# Fitting a nanobody to the helices of FecR

A lone histidine sits among the hydrophobic and charged side chains of a helical site on the anti-FecI sigma factor FecR from Sphingopyxis. Our binder for this site is a nanobody.

Target sequence: MSSNGSGSKRLRIARRAIRRMEPFDRAVFLAIRFENAGYEDLAERHGMGIEEIEKAFARAVHILITTPPPPWWQIWRY

Starting nanobody: QVQLVESGGGLVQSGDSLRLSCTASGRSISNFFGGWYRQAPGKRRELVADITSRGVILYADSVKGRFTISRDNTKDTVYLQMNSLKPEDTAVYYCNAFSVEEMEGYWGKGTQVTVSS

Structure prediction before any mutation:
Amino acid sequence: MSSNGSGSKRLRIARRAIRRMEPFDRAVFLAIRFENAGYEDLAERHGMGIEEIEKAFARAVHILITTPPPPWWQIWRY
Amino acid sequence: QVQLVESGGGLVQSGDSLRLSCTASGRSISNFFGGWYRQAPGKRRELVADITSRGVILYADSVKGRFTISRDNTKDTVYLQMNSLKPEDTAVYYCNAFSVEEMEGYWGKGTQVTVSS
């Protein structure tokens, strides 16, 4: 039942980054990364051009790249 | 395993141009996001430019019109052309490659760019 500590830290970091995304960018990111959505399908679904979907995805990934992990000793200390 | 090696940094005068290159080895990065970030002393690492695997580009406002990011996937290389350099551009420039599939990023060791007035 219990997961290992490395997997738990990585998941916590990913959740922090995802929370920082603008809502539309997050929706695009989750659909592409976890639901195998296509750019054309998302563009049609949202009534937008493919470039707008591509930029939303890029903005979301930028948040992932730039979100620092929390100091684990500060979170785990108490 | 991906290793990133930057080149092209140096000391230049205000108004000069430099071209940075970042070449990946170990495995192809054609499906990765590529990017350039920079960090000046006493400041946080900040975005300069990102280019997606599909060729979509984002720039920091401070470099728009002066810097150009590009990629050549046949060489696993990402470039940054820096024109009209200013002293404010002085920083260590870091290459980033990010795999959305693996949710992992790789960083180069950085190359110093110093712009004197």

All structures here, and all verdicts on whether binding rises, falls or holds, are computed rather than measured. Numbering is sequential along each chain, with no antibody scheme.

In the starting model, the nanobody's framework meets target H62, CDR2 lies near target E54, and CDR1 and CDR3 share the hydrophobic patch around target V61. Residues belong to the binder unless assigned to the target. Each candidate modifies the parent sequence, the best design so far.

## The hydrophobic patch and its borders

Does F98H+E101Y show enhanced predicted affinity over the parent sequence?

Result: No, greatly diminished. In the parent, F98 rests against target V61, L64 and I65, and E101 makes a backbone hydrogen bond to target R33. The candidate has no reliable pose. Histidine may be too polar for this patch, but neither change is tested alone.

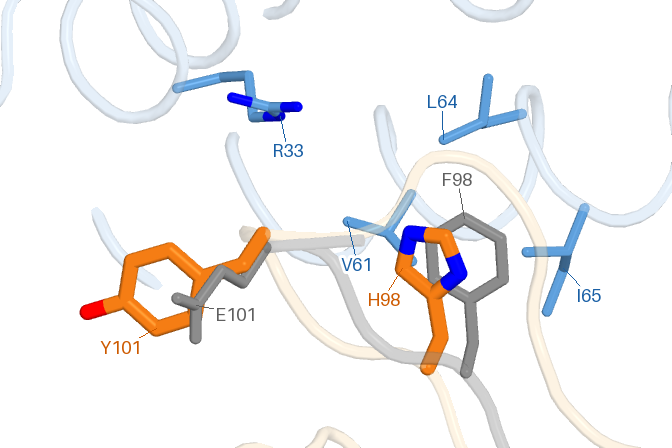
F98H+E101Y beside target R33, V61, L64 and I65, with old side chains gray, new ones orange and target residues blue. Dashes in these pictures mark polar contacts in a single prediction; a bond that most other predictions lack is treated as absent in the text.

How would you rate L58Y+V100I as a modification to binding?

Result: Neutral, most likely, so the parent stays. I100 keeps valine's contacts with target R33, F57 and V61, suggesting room for an extra carbon. In CDR2, Y58 trades target A58 and R59 for target H62.

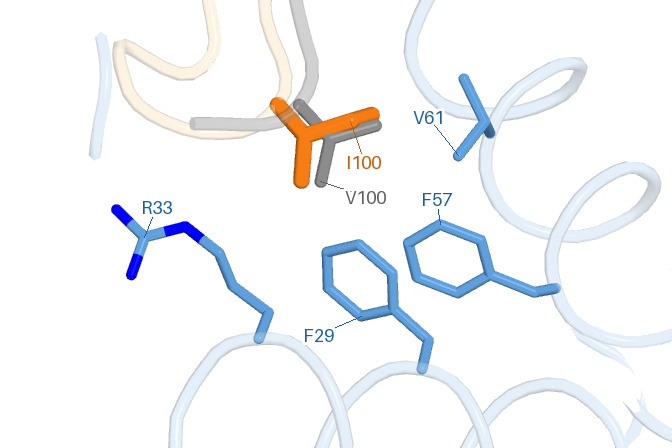
V100I with target F29, R33, F57 and V61.

Do you expect D50K+N96Y to hold the target more firmly than the parent does?

Result: No, far less firmly, by prediction. D50 in CDR2 only grazes target H62, as N96 in CDR3 does target I65. Larger side chains may crowd the helix, though the candidate cannot be placed reliably enough to tell.

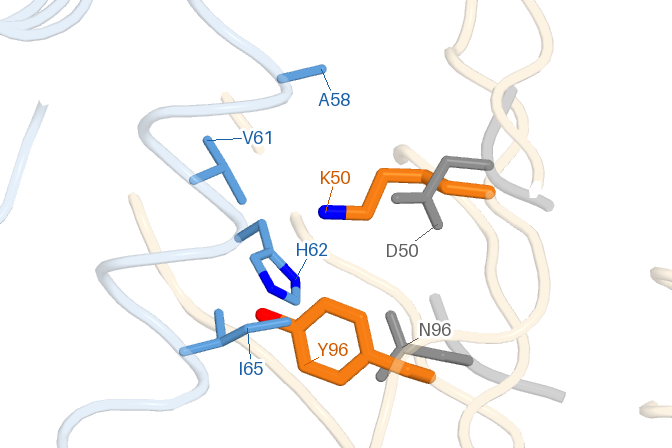
D50K+N96Y near target A58, V61, H62 and I65.

What does F33R+D50N+F98I do to binding?

Result: It sharply weakens predicted binding. F33 in CDR1 covers target F57, A58 and V61, adjoining the surface under F98. Replacing both rings, one with a charge, plausibly spoils this nonpolar fit. No trustworthy pose emerges, and the part played by D50N is unknown.

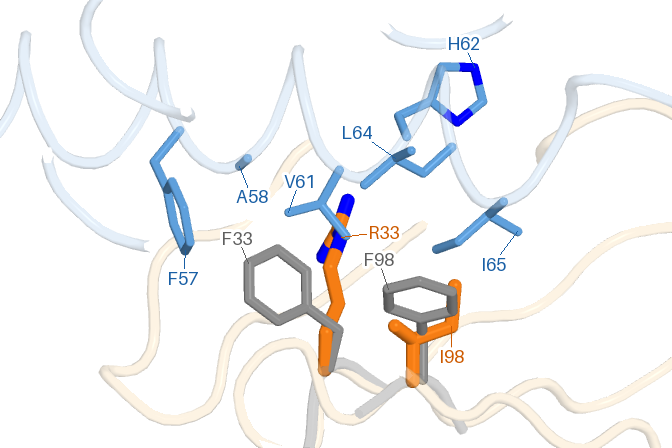
F33R and F98I laid onto the parent's pose, with target F57, A58, V61 and I65.

In the computational model, does F33L+E101K tighten or loosen the complex?

Result: It tightens the complex, and both changes enter the parent sequence. L33 keeps target A58 and V61 but leaves target F57, while positions 100 and 101 lose their backbone bonds to target R33. Meanwhile, T52 gains a hydrogen bond to target E54, and V56 and L58 reach target E51 and K55, respectively. Better seating of CDR2 may outweigh the losses.

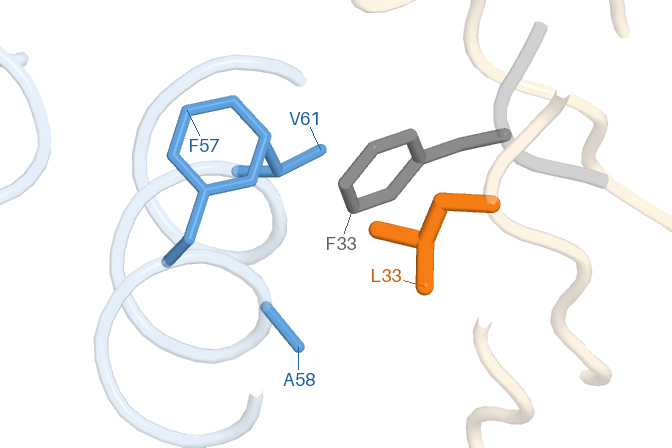
F33L against target F57, A58 and V61.

## CDR2 and the neighboring loops

Does V56T+G105S show enhanced predicted affinity over this parent?

Result: No, comparable, and it is set aside. T56 keeps valine's contacts with target E51, E54 and K55 and adds a hydrogen bond to target E54. S105 in CDR3 merely brushes target I65. The new bond may only repay the cost of displacing water.

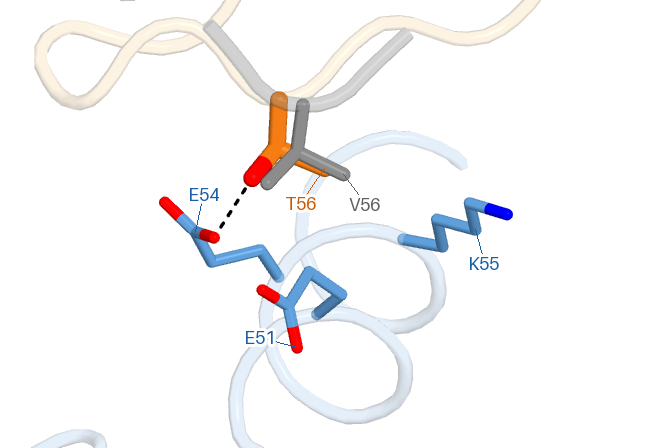
V56T among target E51, E54 and K55.

How does N96H+V100I rate as a change to binding?

Result: Neutral, most likely, leaving the parent in place. H96 lies against target I65 and I100 against target F57, just as their predecessors do, so the added bulk finds no new partner.

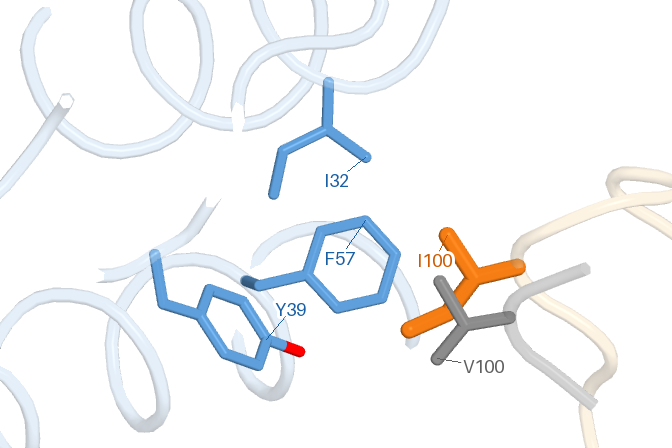
V100I with target I32, Y39 and F57.

Would L33V+V56R leave the target bound more firmly?

Result: No, far less firmly in the model, which finds no dependable pose. Valine may be too short to match leucine's contact with target A58 and V61. Arginine could pair with target E51 or E54, but it also brings bulk and positive charge beside target K55.

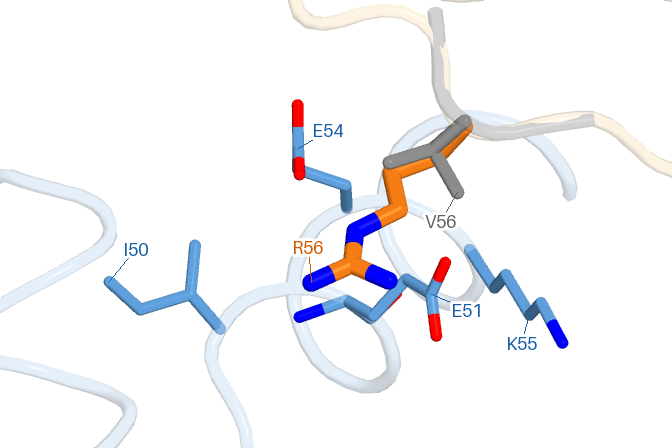
V56R laid onto the parent's pose, near target I50, E51, E54 and K55.

What does L33F+G105D do to binding?

Result: It greatly weakens predicted binding. F33 regains target F57 as M103 loses it, V100 recovers its backbone bond to target R33, and D105 scarcely reaches target I65. These contacts do not explain so large a drop. Replacing flexible glycine with a charged residue may carry its own cost.

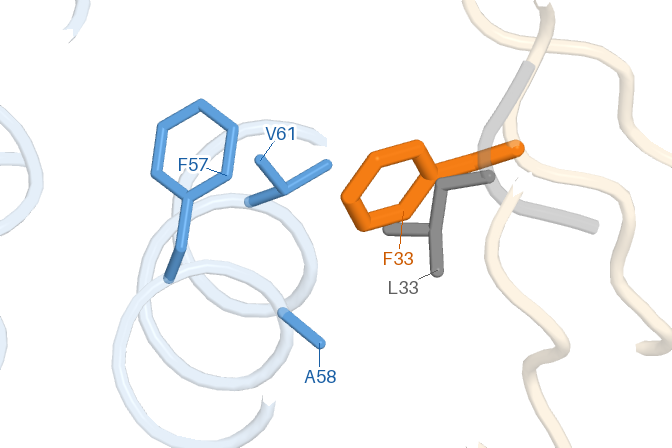
L33F against target F57, A58 and V61.

Does T52V+R54K+L58F tighten or loosen the modelled complex?

Result: It loosens it severely, leaving no credible pose. In the parent, target E54 accepts a hydrogen bond from T52 and forms a salt bridge with R54, while L58 touches target K55. Valine lacks the hydroxyl, lysine offers fewer hydrogen-bonding arrangements than arginine, and phenylalanine is bulkier than leucine. Any of these could contribute.

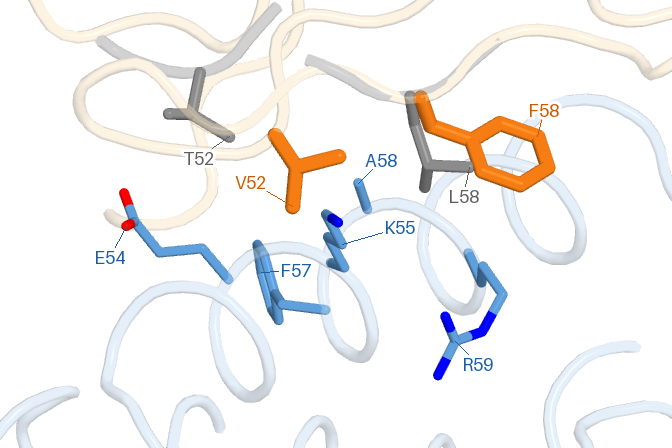
T52V and L58F laid onto the parent's pose, with target E54, K55, A58 and R59.

Is predicted affinity enhanced by L33T+V56I+F98W?

Result: No, greatly diminished. Threonine brings polarity where leucine meets target A58 and V61, isoleucine adds bulk near target E54, and tryptophan may overfill the space by target V61, L64 and I65. Without a reliable pose, these remain inferences.

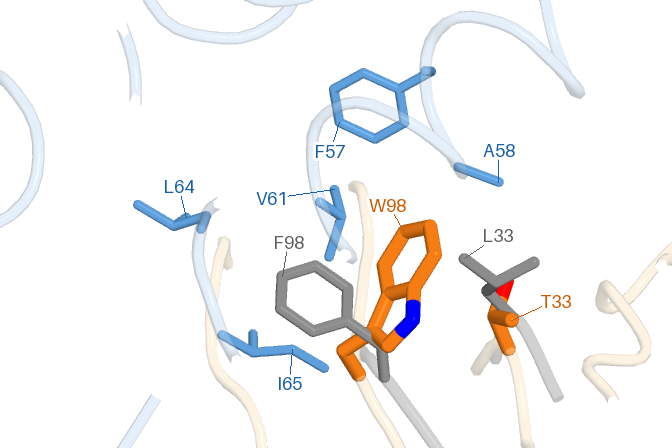
F98W and L33T with target F57, A58, V61, L64 and I65.

How would you rate D50I+V56T?

Result: Beneficial, most likely, and the pair is carried forward. I50 settles against target A58, which aspartate hardly reaches, and T56 hydrogen-bonds to target E54, although L58 lets go of target K55. Since V56T is neutral alongside G105S, replacing a charge with a nonpolar contact at position 50 seems the likelier source of the gain.

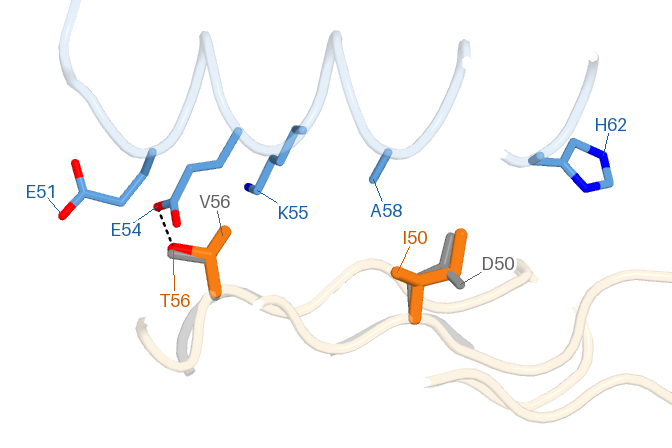
D50I+V56T with target E51, E54, K55, A58 and H62.

## Around target F57 and along CDR3

Do you think L33W+V100L holds the target more firmly than the parent sequence does?

Result: No, less firmly, by prediction. W33 adds target V61 to leucine's current contacts with target F57 and A58, and L100 stays on target F57. Despite some gains elsewhere, F98 loses target L64, N96 loses target I65 and T56 loses target E51. The larger side chains may nudge the binder out of place.

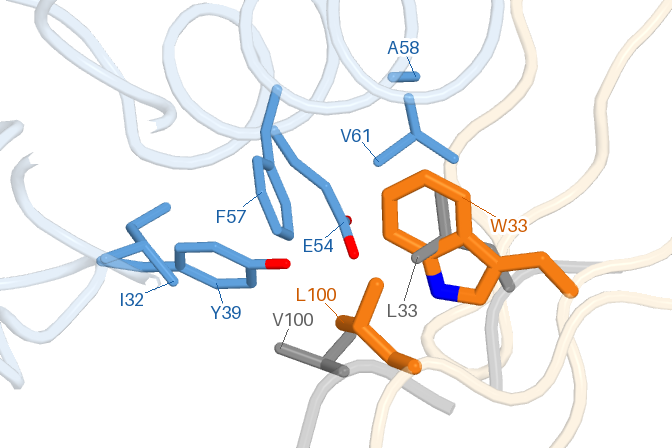
L33W+V100L with target I32, Y39, F57, A58 and V61.

What does F98S+V100L do to binding?

Result: It greatly weakens predicted binding. S98 only skims target V61 and I65 and no longer reaches target L64. L100 gains target I32 and a backbone bond to target R33, but these apparently cannot make up for the missing ring.

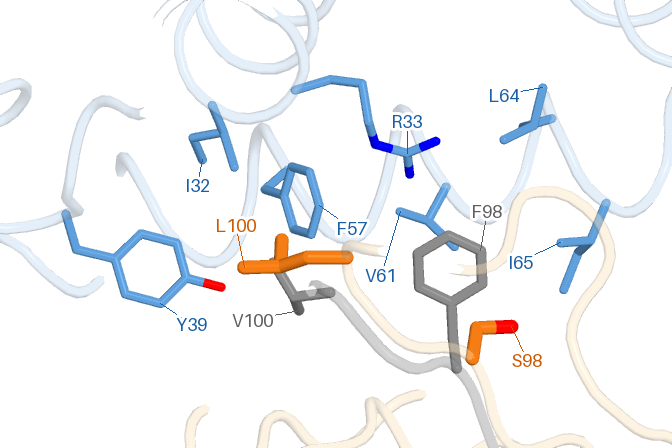
F98S+V100L with target I32, R33, F57, V61, L64 and I65.

In the model, does M103L+E104K+G105S tighten or loosen the complex?

Result: It tightens the complex and becomes the parent sequence. L103 keeps target F29 and R33 but gives up target F57, and S105 brushes target I65. K104 puts a positive charge near target R10, which would ordinarily be unfavorable. These local contacts do not explain the gain. It may come from farther away, where Y37 and I50 now press against target H62 and R54 against target Y39.

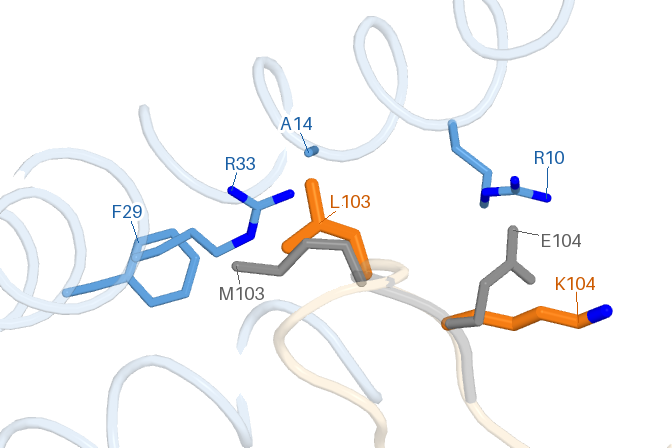
M103L and E104K near target R10, A14, F29 and R33, with the old binder laid onto the new pose.

Does N96G+L103S+S105T show enhanced predicted affinity over this parent?

Result: No, greatly diminished. G96 loses target I65, though T105 now rests on it. S103 swaps leucine's packing against target F29 and R33 for a hydrogen bond to that arginine, which loses its backbone bond with K101. Less nonpolar cover and a more flexible CDR3 are plausible causes.

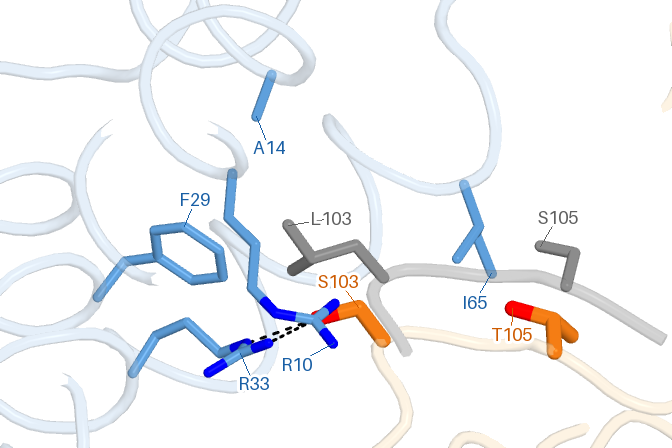
L103S and S105T with target R10, F29, R33 and I65.

## The whole interface

The best design carries F33L+D50I+V56T+E101K+M103L+E104K+G105S. It is predicted to bind far better than the starting nanobody, with a confidently modelled interface.

Final sequence: QVQLVESGGGLVQSGDSLRLSCTASGRSISNFLGGWYRQAPGKRRELVAIITSRGTILYADSVKGRFTISRDNTKDTVYLQMNSLKPEDTAVYYCNAFSVKELKSYWGKGTQVTVSS

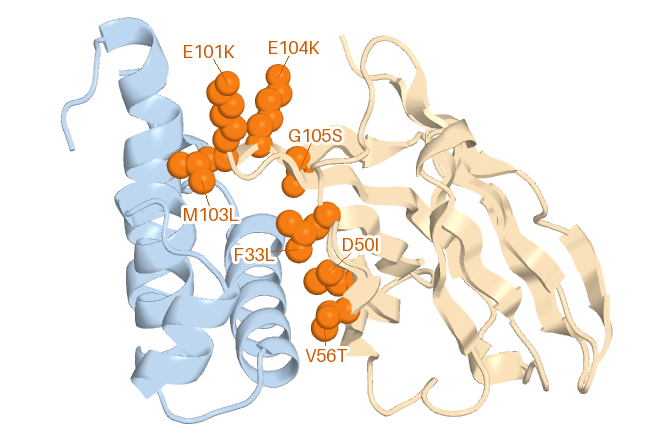
The final complex, with the target pale blue, the binder pale orange and side chains that differ from the start as orange spheres.

The predictions favor a closely fitted hydrophobic center. F98 covers target V61, L64 and I65, and every candidate replacing it fares far worse, though always alongside other changes. Medium aliphatic side chains suit its surroundings: leucine at 33 and 103, isoleucine at 50, and valine or isoleucine at 100. The framework residues Y37, L47 and W107, never varied, together hold target H62, I65 and T66.

At target E54, the models favor hydrogen-bond donors and a salt bridge, supplied by T52, T56 and R54. Target R33 and R10 are held through backbone bonds from positions 100 to 102. The combinations to avoid, by prediction, put polar or oversized side chains at 33 or 98, bring long positive ones to 50 or 56, disturb the partners of target E54, or strip nonpolar cover from 103.